# Mutations of an antibody Fv directed at Sphingomonas thymidylate synthase

The target was a Sphingomonas protein annotated as thymidylate synthase, possibly a single domain of it. Its site combined an exposed strand with neighbouring helices bearing hydrophobic and acidic side chains.

Target sequence: MARADLDTPVRRSTSAATAEIDGQLVALDINKGVCYGLNEVGTRIWGLIDAPMSARAISAILVDEYDVDQATAEEQTLDLILELLAAELAISA

Starting Fv: VH: QVQLQQSGPRLVRPSQTLSLTCAISGDFGESSPKKLSWIRQSPSRGLEWLGRTSLSFASLNEYAVSVKSRITVNPDTSRNQFTLQLNSVTPEDTALYYCAREVEEEDAVIFRYWGQGTLVTVSS VL: QSALTQPASVSGSPGQSITISCTGTSSDVGYLDALTWYQQHPDKAPKVLLYYVDKRYSGVSSRFSGSKSGNTASLTISGLQAEDQADYHCSSYLSSTVAVFGGGTKLTVL

A model of the two together, with the target as the first chain:
């Protein structure tokens, strides 16, 4: 399993088919029979990792865009990044 | 310590939306976030995983392809709960529905904590 | 149907050892490495017995053991007791994303 901390840059993987439906990301992993969906904030994060970006940098942006404190943003962004890495939707850059 | 309490209707008419809520209480911990799932059980199909989410501002949801067009799982971090919505139900959706929380043991993912179950009947 | 196949029922007498099998599809033998066993008594939620094929969850009796050979995992209950009468489910996680369950096995203690 890929490891990441707050300062590890990550970017999107191209390993899964993706689409945007109603402003939210949908991805299908046909080998596993699972469909992924990101909520609004998750979709914003997905947009930000079009190029390598760390969870700390992402969190600074989210604090400015959403009603969330820095500690919560850092914890929950890193959690999502780890999920994206485990699902192979993102990779370490 | 961790307890999952389910609520929602037990009878739903065909073509309507099945809606269930799972409230999490106890020392859920500030350790790594845990994934929360809906799993149903019927005599004909046994245990069937439906979908997964986390209680997070930024969430990745996962759904079984068999129900992907009809299912939504929504976290509500402010109330420490999450919901299942299953649209356009038919009698084949009649089942005992569980919410469950995963834990990791030596990197193995197991469903350690389960709600009490809600038997939902889909009938005219 | 399920990618994990279990016998519908097994039975045994008190004191015997019994084995419940869980067979994966021939192409997916690797996911049996992360196989978990659950016990479910009537009207109750499943309870974890074993994970990683043979590791007992905290508090589980040593009468429960697990093994794997080829594409078949096995749960063995030694010294069968009346309280072991329950349904038993195998489950696995494919690459930590999707849970798959076997069809379940009803154990009857005669």
């Amino acid at each position: 399993m890929a490891r990441a901390d707050l300062d590890t840059p990550v970017r999107r993987s191209t390993s899964a088919a993706t689409a945007e439906i109603d402003g939210q990301l949908v991805a299908l992993d046909i080998n596993k029979g699972v469909c992924y969906g990101l909520n609004e904030v998750g979709t914003r994060i997905w947009g930000l990792i079009d190029a390598p970006m760390s969870a700390r940098a992402i969190s600074a942006i989210l604090v400015d865009e959403y009603d969330v404190d820095q500690a919560t943003a850092e914890e929950q962004t890193l959690d999502l990044i780890l999920e994206l890495l485990a699902a192979e939707l993102a990779i370490s850059a | 310590q961790v307890q999952l309490q389910q609520s929602g209707p037990r009878l739903v008419r065909p073509s309507q939306t099945l809606s269930l809520t799972c409230a999490i209480s106890g020392d859920f911990g500030e350790s790594s976030p845990k994934k929360l799932s809906w799993i149903r059980q019927s005599p004909s199909r046994g245990l069937e995983w439906l979908g997964r989410t986390s209680l997070s501002f930024a969430s990745l949801n996962e759904y079984a392809v068999s129900v992907k067009s009809r299912i939504t799982v929504n976290p509500d971090t402010s109330r420490n709960q999450f919901t299942l919505q299953l649209n356009s139900v038919t009698p084949e959706d009649t089942a005992l529905y569980y919410c469950a929380r995963e834990v990791e043991e030596e990197d193995a993912v197991i469903f350690r904590y389960w709600g009490q179950g809600t038997l939902v009947t889909v009938s005219s | 149907q399920s990618a994990l196949t279990q016998p519908a029922s097994v039975s045994g007498s008190p004191g015997q050892s019994i084995t419940i099998s869980c067979t994966g599809t021939s192409s997916d033998v690797g996911y049996l490495d992360a196989l978990t066993w659950y016990q479910q008594h009537p009207d109750k939620a499943p309870k974890v017995l074993l994970y990683y094929v043979d590791k007992r969850y905290s508090g589980v009796s040593s009468r429960f053991s697990g093994s794997k050979s080829g594409n078949t995992a096995s749960l063995t209950i030694s010294g069968l007791q009346a309280e072991d009468q329950a349904d038993y489910h195998c489950s696995s996680y494919l690459s930590s994303t999707v849970a798959v369950f076997g069809g379940g096995t009803k154990l009857t203690v005669l």

Nothing was assayed; all structures and effects on binding were computed. Numbering is sequential along each chain, with H: and L: marking the binder's heavy and light chains and target residues left unprefixed.

In the starting design, the first lead, CDR-H2 and the adjoining framework formed backbone hydrogen bonds along Gly33 to Asn39.

## H:F57P/H:A58R/L:S95G

H:Phe57 lay against Val41, Val68 and Gln76, H:Ala58 against Val41, and L:Ser95 against Lys32. With these mutations, the binder was predicted to bind far more loosely. No reliable pose emerged; proline may have disturbed backbone bonding, or arginine may have suited the hydrophobic surroundings poorly.

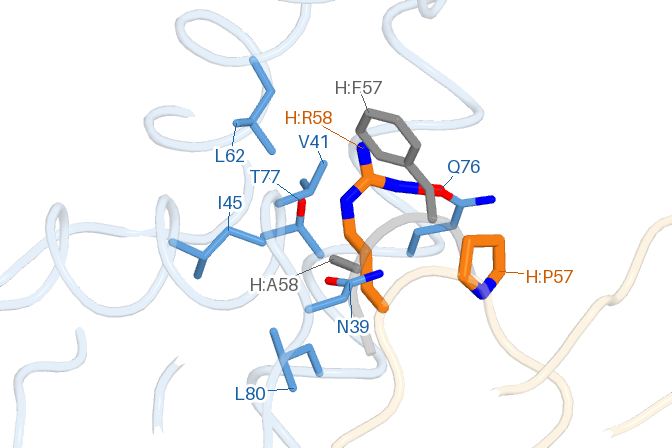
H:A58R/H:F57P near Asn39, Val41 and Gln76, with old side chains gray, new ones orange and target residues blue. Throughout, dashed lines are the polar contacts of just the one model drawn; the text follows the consensus of the predictions, so the two can differ.

## H:K35R/H:F57Y/H:S59D/H:L60R

Besides H:Phe57, this variant replaced H:Lys35, salt-bridged to Glu83; H:Ser59, hydrogen-bonded to Asn39; and H:Leu60, nestled among Tyr36, Leu38, Glu83 and Leu84. Once the mutations were introduced, the Fv became a much weaker predicted binder. Its placement was uncertain, but a charge in leucine's largely nonpolar niche was one plausible cause.

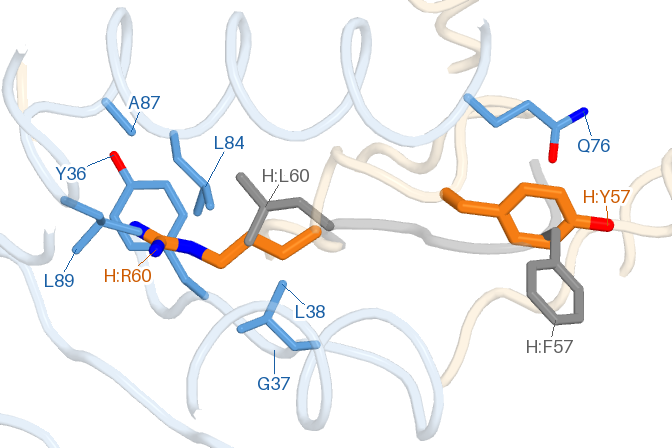
H:F57Y/H:L60R, overlaid on the earlier pose, near Tyr36, Leu38 and Gln76.

## H:K35L/H:S54N/H:S56A

H:Lys35 paired with Glu83, which H:Ser54 grazed, while H:Ser56 hydrogen-bonded to Gln76. The variant's affinity was estimated to be far below the current lead's. Without a dependable structure, lost polar contacts with the helix remained only a possible explanation.

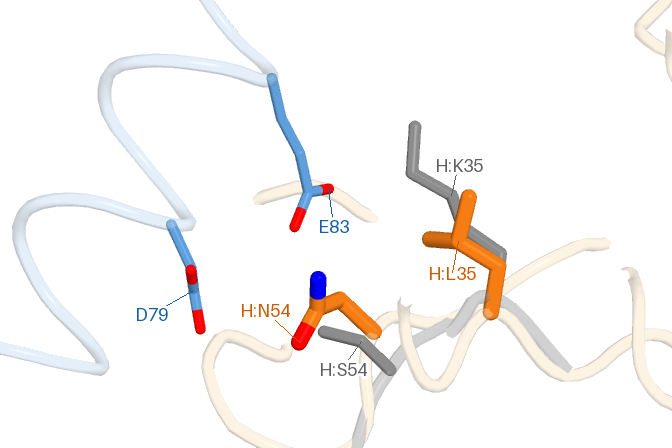
H:K35L/H:S54N, overlaid on the earlier pose, beside Asp79 and Glu83.

## H:L55S/H:A58L/L:S95W

H:Leu55 brushed Gln76, H:Ala58 met Val41, and L:Ser95 met Lys32. Predicted affinity decreased sharply relative to the current lead. H:Leu58 additionally reached Ile45, Gln76 and Thr77, and L:Trp95 stayed on Lys32, but H:Ser59 lost a backbone bond to Asn39 and H:Lys35 its packing against Glu83. The added bulk may have displaced the loop.

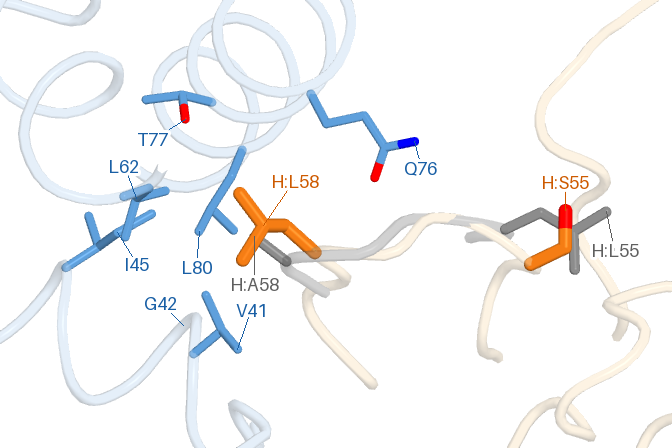
H:A58L/H:L55S near Val41, Ile45 and Gln76.

## H:S56H/H:F57A/H:L60H/L:S95Q

H:Ser56 bonded to Gln76, H:Phe57 and H:Leu60 covered the patches around Val41 and Leu38, and L:Ser95 touched Lys32. With these substitutions, the binder was expected to hold the target far more loosely. It could not be placed reliably, perhaps because two hydrophobic anchors went at once.

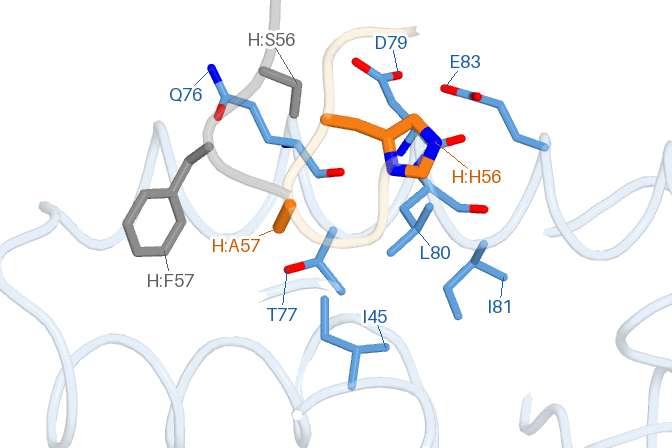
H:F57A/H:S56H, overlaid on the earlier pose, near Ile45, Gln76 and Leu80.

## H:V103T/H:V109P/L:S95G

Neither CDR-H3 valine made lasting target contact, whereas L:Ser95 rested on Lys32. Once mutated, the Fv became a tighter predicted binder and the current lead. The new CDR-H3 residues also stayed clear, and L:Gly95 only grazed Lys32. L:Ser96 gained a hydrogen bond to the Ala86 backbone, while H:Lys35 lost its Glu83 salt bridge. Altered loop conformations might explain the gain better than this exchange of contacts.

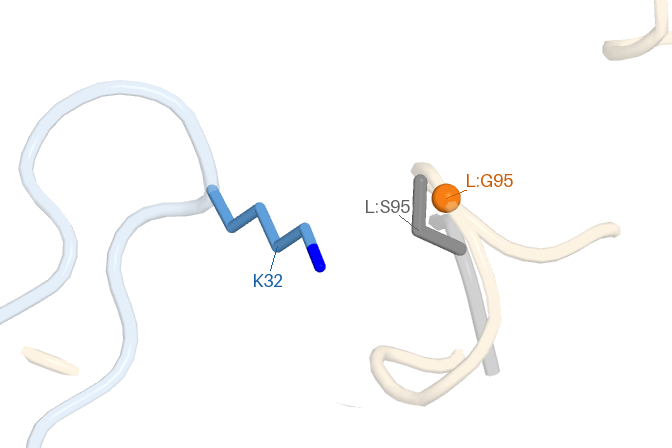
L:S95G beside Lys32.

## H:E30Y/H:S56T/H:L60T

H:Glu30 skimmed Glu75, H:Ser56 bonded to Gln76, and H:Leu60 occupied its niche by Leu38. Affinity was estimated to be much lower than the current lead's. No trustworthy pose resulted; the short, polar threonine may have filled that niche poorly.

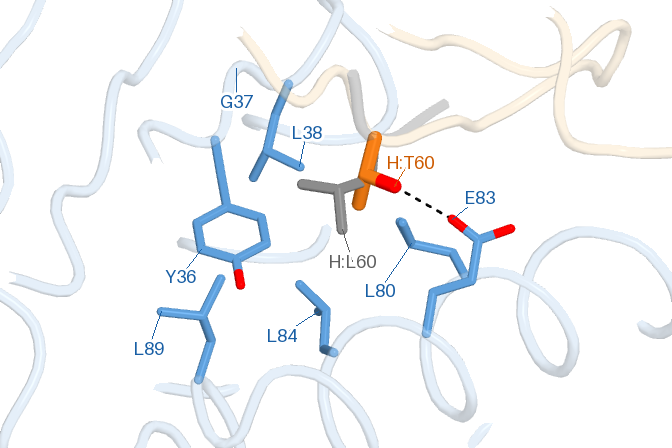
H:L60T among Tyr36, Leu38, Glu83 and Leu84.

## H:P33G/L:L94I/L:V98A

H:Pro33 had no stable contact, L:Leu94 grazed Lys32, and L:Val98 leaned on Lys32 and Val34. Computed affinity decreased relative to the current lead. L:Ala98 scarcely reached Val34, and the bond from L:Ser96 to Ala86 disappeared. New packing by L:Thr97 on Val34 and H:Lys35 on Glu83 apparently did not compensate.

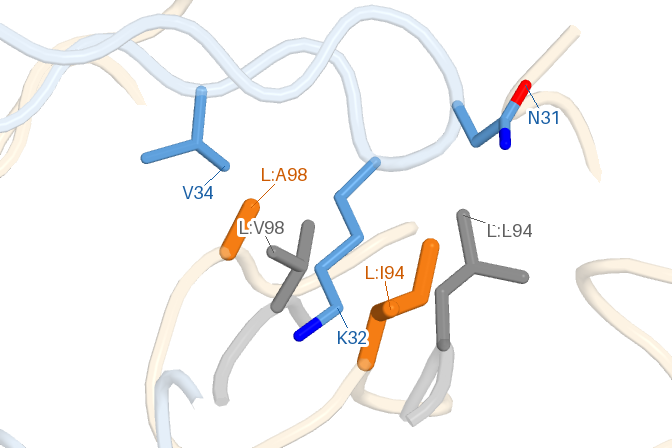
L:V98A/L:L94I near Lys32 and Val34.

## H:S31E/H:S59Y/H:L60F/L:L94E

H:Ser59 bonded to Asn39 and H:Leu60 sat by Leu38, while H:Ser31 and L:Leu94 brushed Glu75 and Lys32, respectively. Thus mutated, the binder was modelled as binding more loosely. H:Phe60 extended to Leu80, Ala87 and Leu89, and H:Tyr59 traded a side-chain hydrogen bond for packing. The richer contacts did not explain the loss, although H:Glu31 may have repelled Glu75.

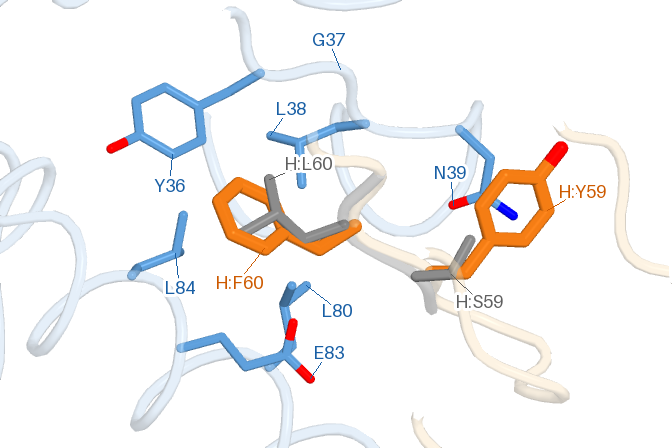
H:L60F/H:S59Y near Tyr36, Asn39 and Leu84.

## H:L60N/H:N61R/L:G95Q

H:Leu60 filled its niche, H:Asn61 paired with the Gly37 backbone, and L:Gly95 skimmed Lys32. Once these mutations were introduced, the Fv became a weaker predicted binder. H:Asn60 hydrogen-bonded to Glu83 but left Tyr36 and Leu84, H:Arg61 added a bond to Gln24, and L:Gln95 met Lys32, while L:Ser96 released Ala86. The new polar bonds probably could not replace hydrophobic burial.

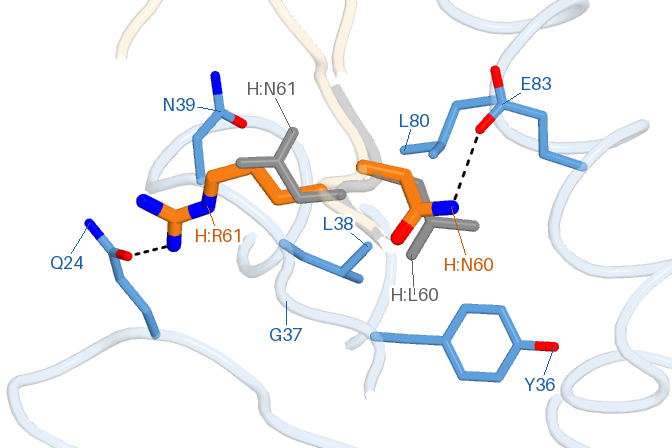
H:L60N/H:N61R near Gln24, Gly37 and Glu83.

## H:E30K/H:A58P/H:S59R

H:Glu30 lay just within reach of Glu75, H:Ala58 touched only Val41, and H:Ser59 bonded to Asn39. The variant's affinity was estimated to be higher, making it the current lead. H:Pro58 added Ile45 and Gln76, and H:Arg59 lay along Asn39 with both backbone bonds intact, although H:Ser56 lost its Gln76 bond. Proline may have stiffened the loop, and the added positive charge may have complemented the acidic helix.

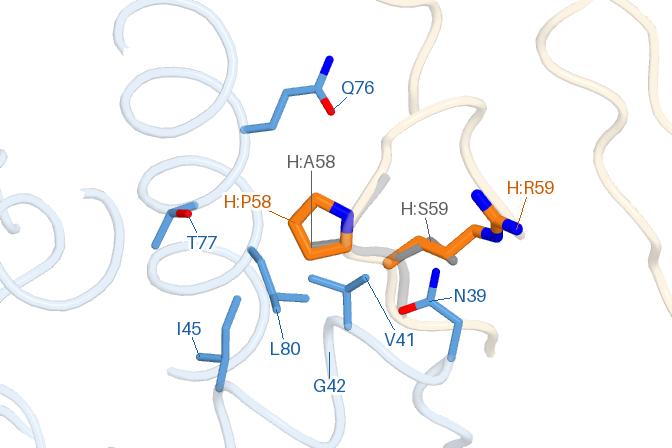
H:A58P/H:S59R near Asn39, Val41 and Ile45.

## L:L94M/L:S96M/L:T97N/L:V98L

In CDR-L3, L:Leu94 now contacted Lys32, L:Ser96 Ala86, L:Thr97 Tyr36 and Ala87, and L:Val98 Val34. Predicted affinity roughly matched that of the current lead, which was retained. L:Asn97 preserved the Tyr36 hydrogen bond and L:Leu98 added Gly33, but both methionines made only glancing contact, so gains and losses may have cancelled.

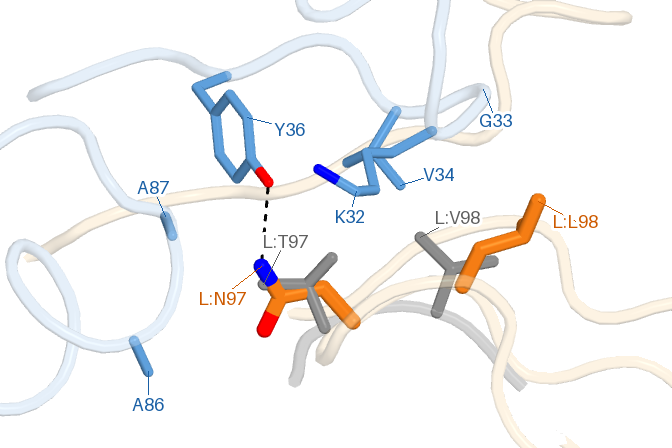
L:T97N/L:V98L near Gly33, Val34 and Tyr36.

## H:S32A/H:F57V/H:L60V/L:L94F

H:Ser32 hydrogen-bonded to Gln76, H:Phe57 rested on Val41 and Tyr66, H:Leu60 held its niche, and L:Leu94 met Lys32. With these mutations, the binder was predicted to bind far more loosely. The pose was unresolved; the shorter, β-branched valines possibly underfilled both hydrophobic patches.

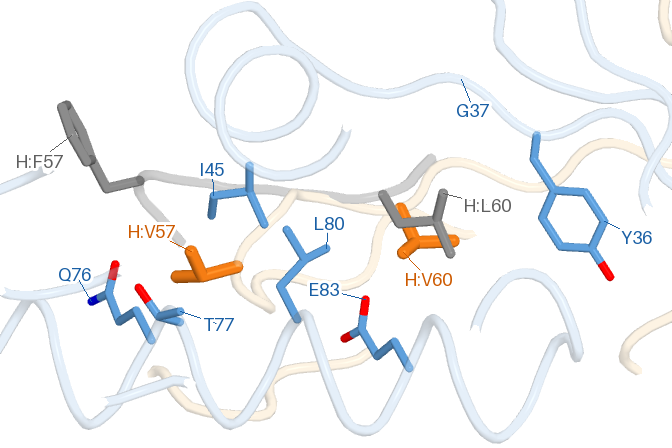
H:F57V/H:L60V, overlaid on the earlier pose, near Tyr36, Ile45 and Leu80.

## H:K34I/H:F57L/H:P58A/H:R59S

H:Lys34 formed a salt bridge with Asp79, H:Phe57 and H:Pro58 shared Val41, and H:Arg59 lay on Asn39. Once mutated, the Fv became a much weaker binder in the model. H:Ile34 lost Asp79 and H:Ala58 kept only Val41, although H:Leu57 retained its backbone bonds and H:Ser56 and H:Ser59 regained their original hydrogen bonds. Losing charge pairing and proline packing together was a likely cause.

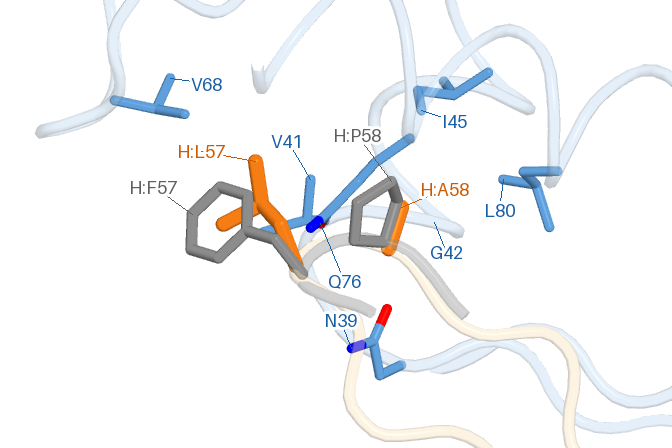
H:F57L/H:P58A near Val41, Ile45 and Val68.

## L:A34Y/L:Y57P/L:T97G/L:V98A

L:Ala34 and L:Tyr57 lacked persistent contacts, L:Thr97 engaged Tyr36 and Ala87, and L:Val98 touched Val34. Predicted affinity increased, and the variant became the current lead. L:Tyr34 grazed Met1, L:Ala98 kept Val34, and L:Pro57 and L:Gly97 stood clear. L:Ser96 lost its Ala86 bond, but H:Lys35 and H:Arg52 gained salt bridges to Asp79 and Glu83, respectively, and H:Asp107 reached Met1. The benefit therefore seemed indirect, perhaps through repositioning of the heavy chain.

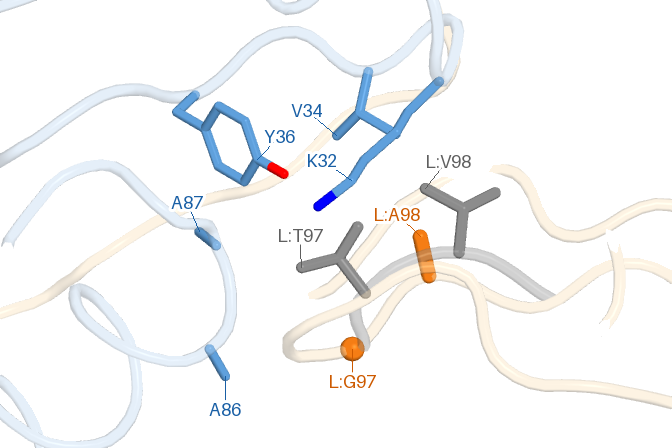
L:T97G/L:V98A near Val34, Tyr36 and Ala87.

## The combined mutations

The best design carried H:E30K/H:A58P/H:S59R/H:V103T/H:V109P and L:A34Y/L:Y57P/L:S95G/L:T97G/L:V98A, and was predicted to bind far more tightly than the starting Fv. Because the mutations arrived in groups, none could be credited alone.

Final Fv: VH: QVQLQQSGPRLVRPSQTLSLTCAISGDFGKSSPKKLSWIRQSPSRGLEWLGRTSLSFPRLNEYAVSVKSRITVNPDTSRNQFTLQLNSVTPEDTALYYCARETEEEDAPIFRYWGQGTLVTVSS VL: QSALTQPASVSGSPGQSITISCTGTSSDVGYLDYLTWYQQHPDKAPKVLLYYVDKRPSGVSSRFSGSKSGNTASLTISGLQAEDQADYHCSSYLGSGAAVFGGGTKLTVL

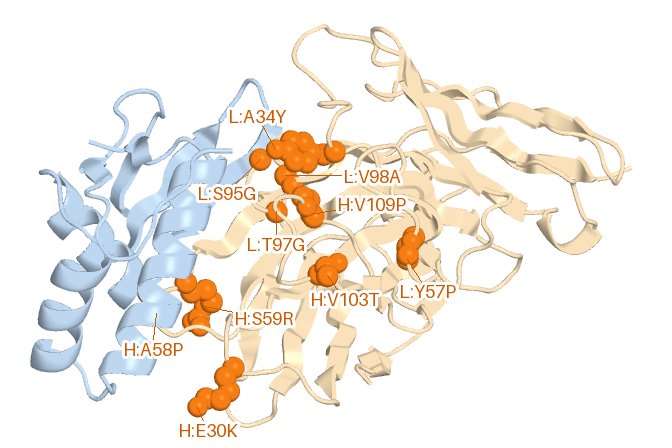
The final complex, with the target pale blue, the binder pale orange and mutated side chains as orange spheres.

The predictions favored an interface built on backbone pairing from H:Arg59, H:Asn61, H:Tyr63 and H:Val65 to the target's exposed strand. Beside it, they favored aromatic H:Phe57 and compact H:Pro58 against Val41, and aliphatic H:Leu60 against Tyr36 and Leu38. Basic residues at H:35 and H:52 complemented Asp79 and Glu83, while small residues sufficed at L:95, L:97 and L:98. Every variant replacing H:Phe57 or H:Leu60, or putting leucine or arginine at H:58, had lower predicted affinity. Although other mutations always accompanied them, these changes appeared best avoided, even where they added contacts.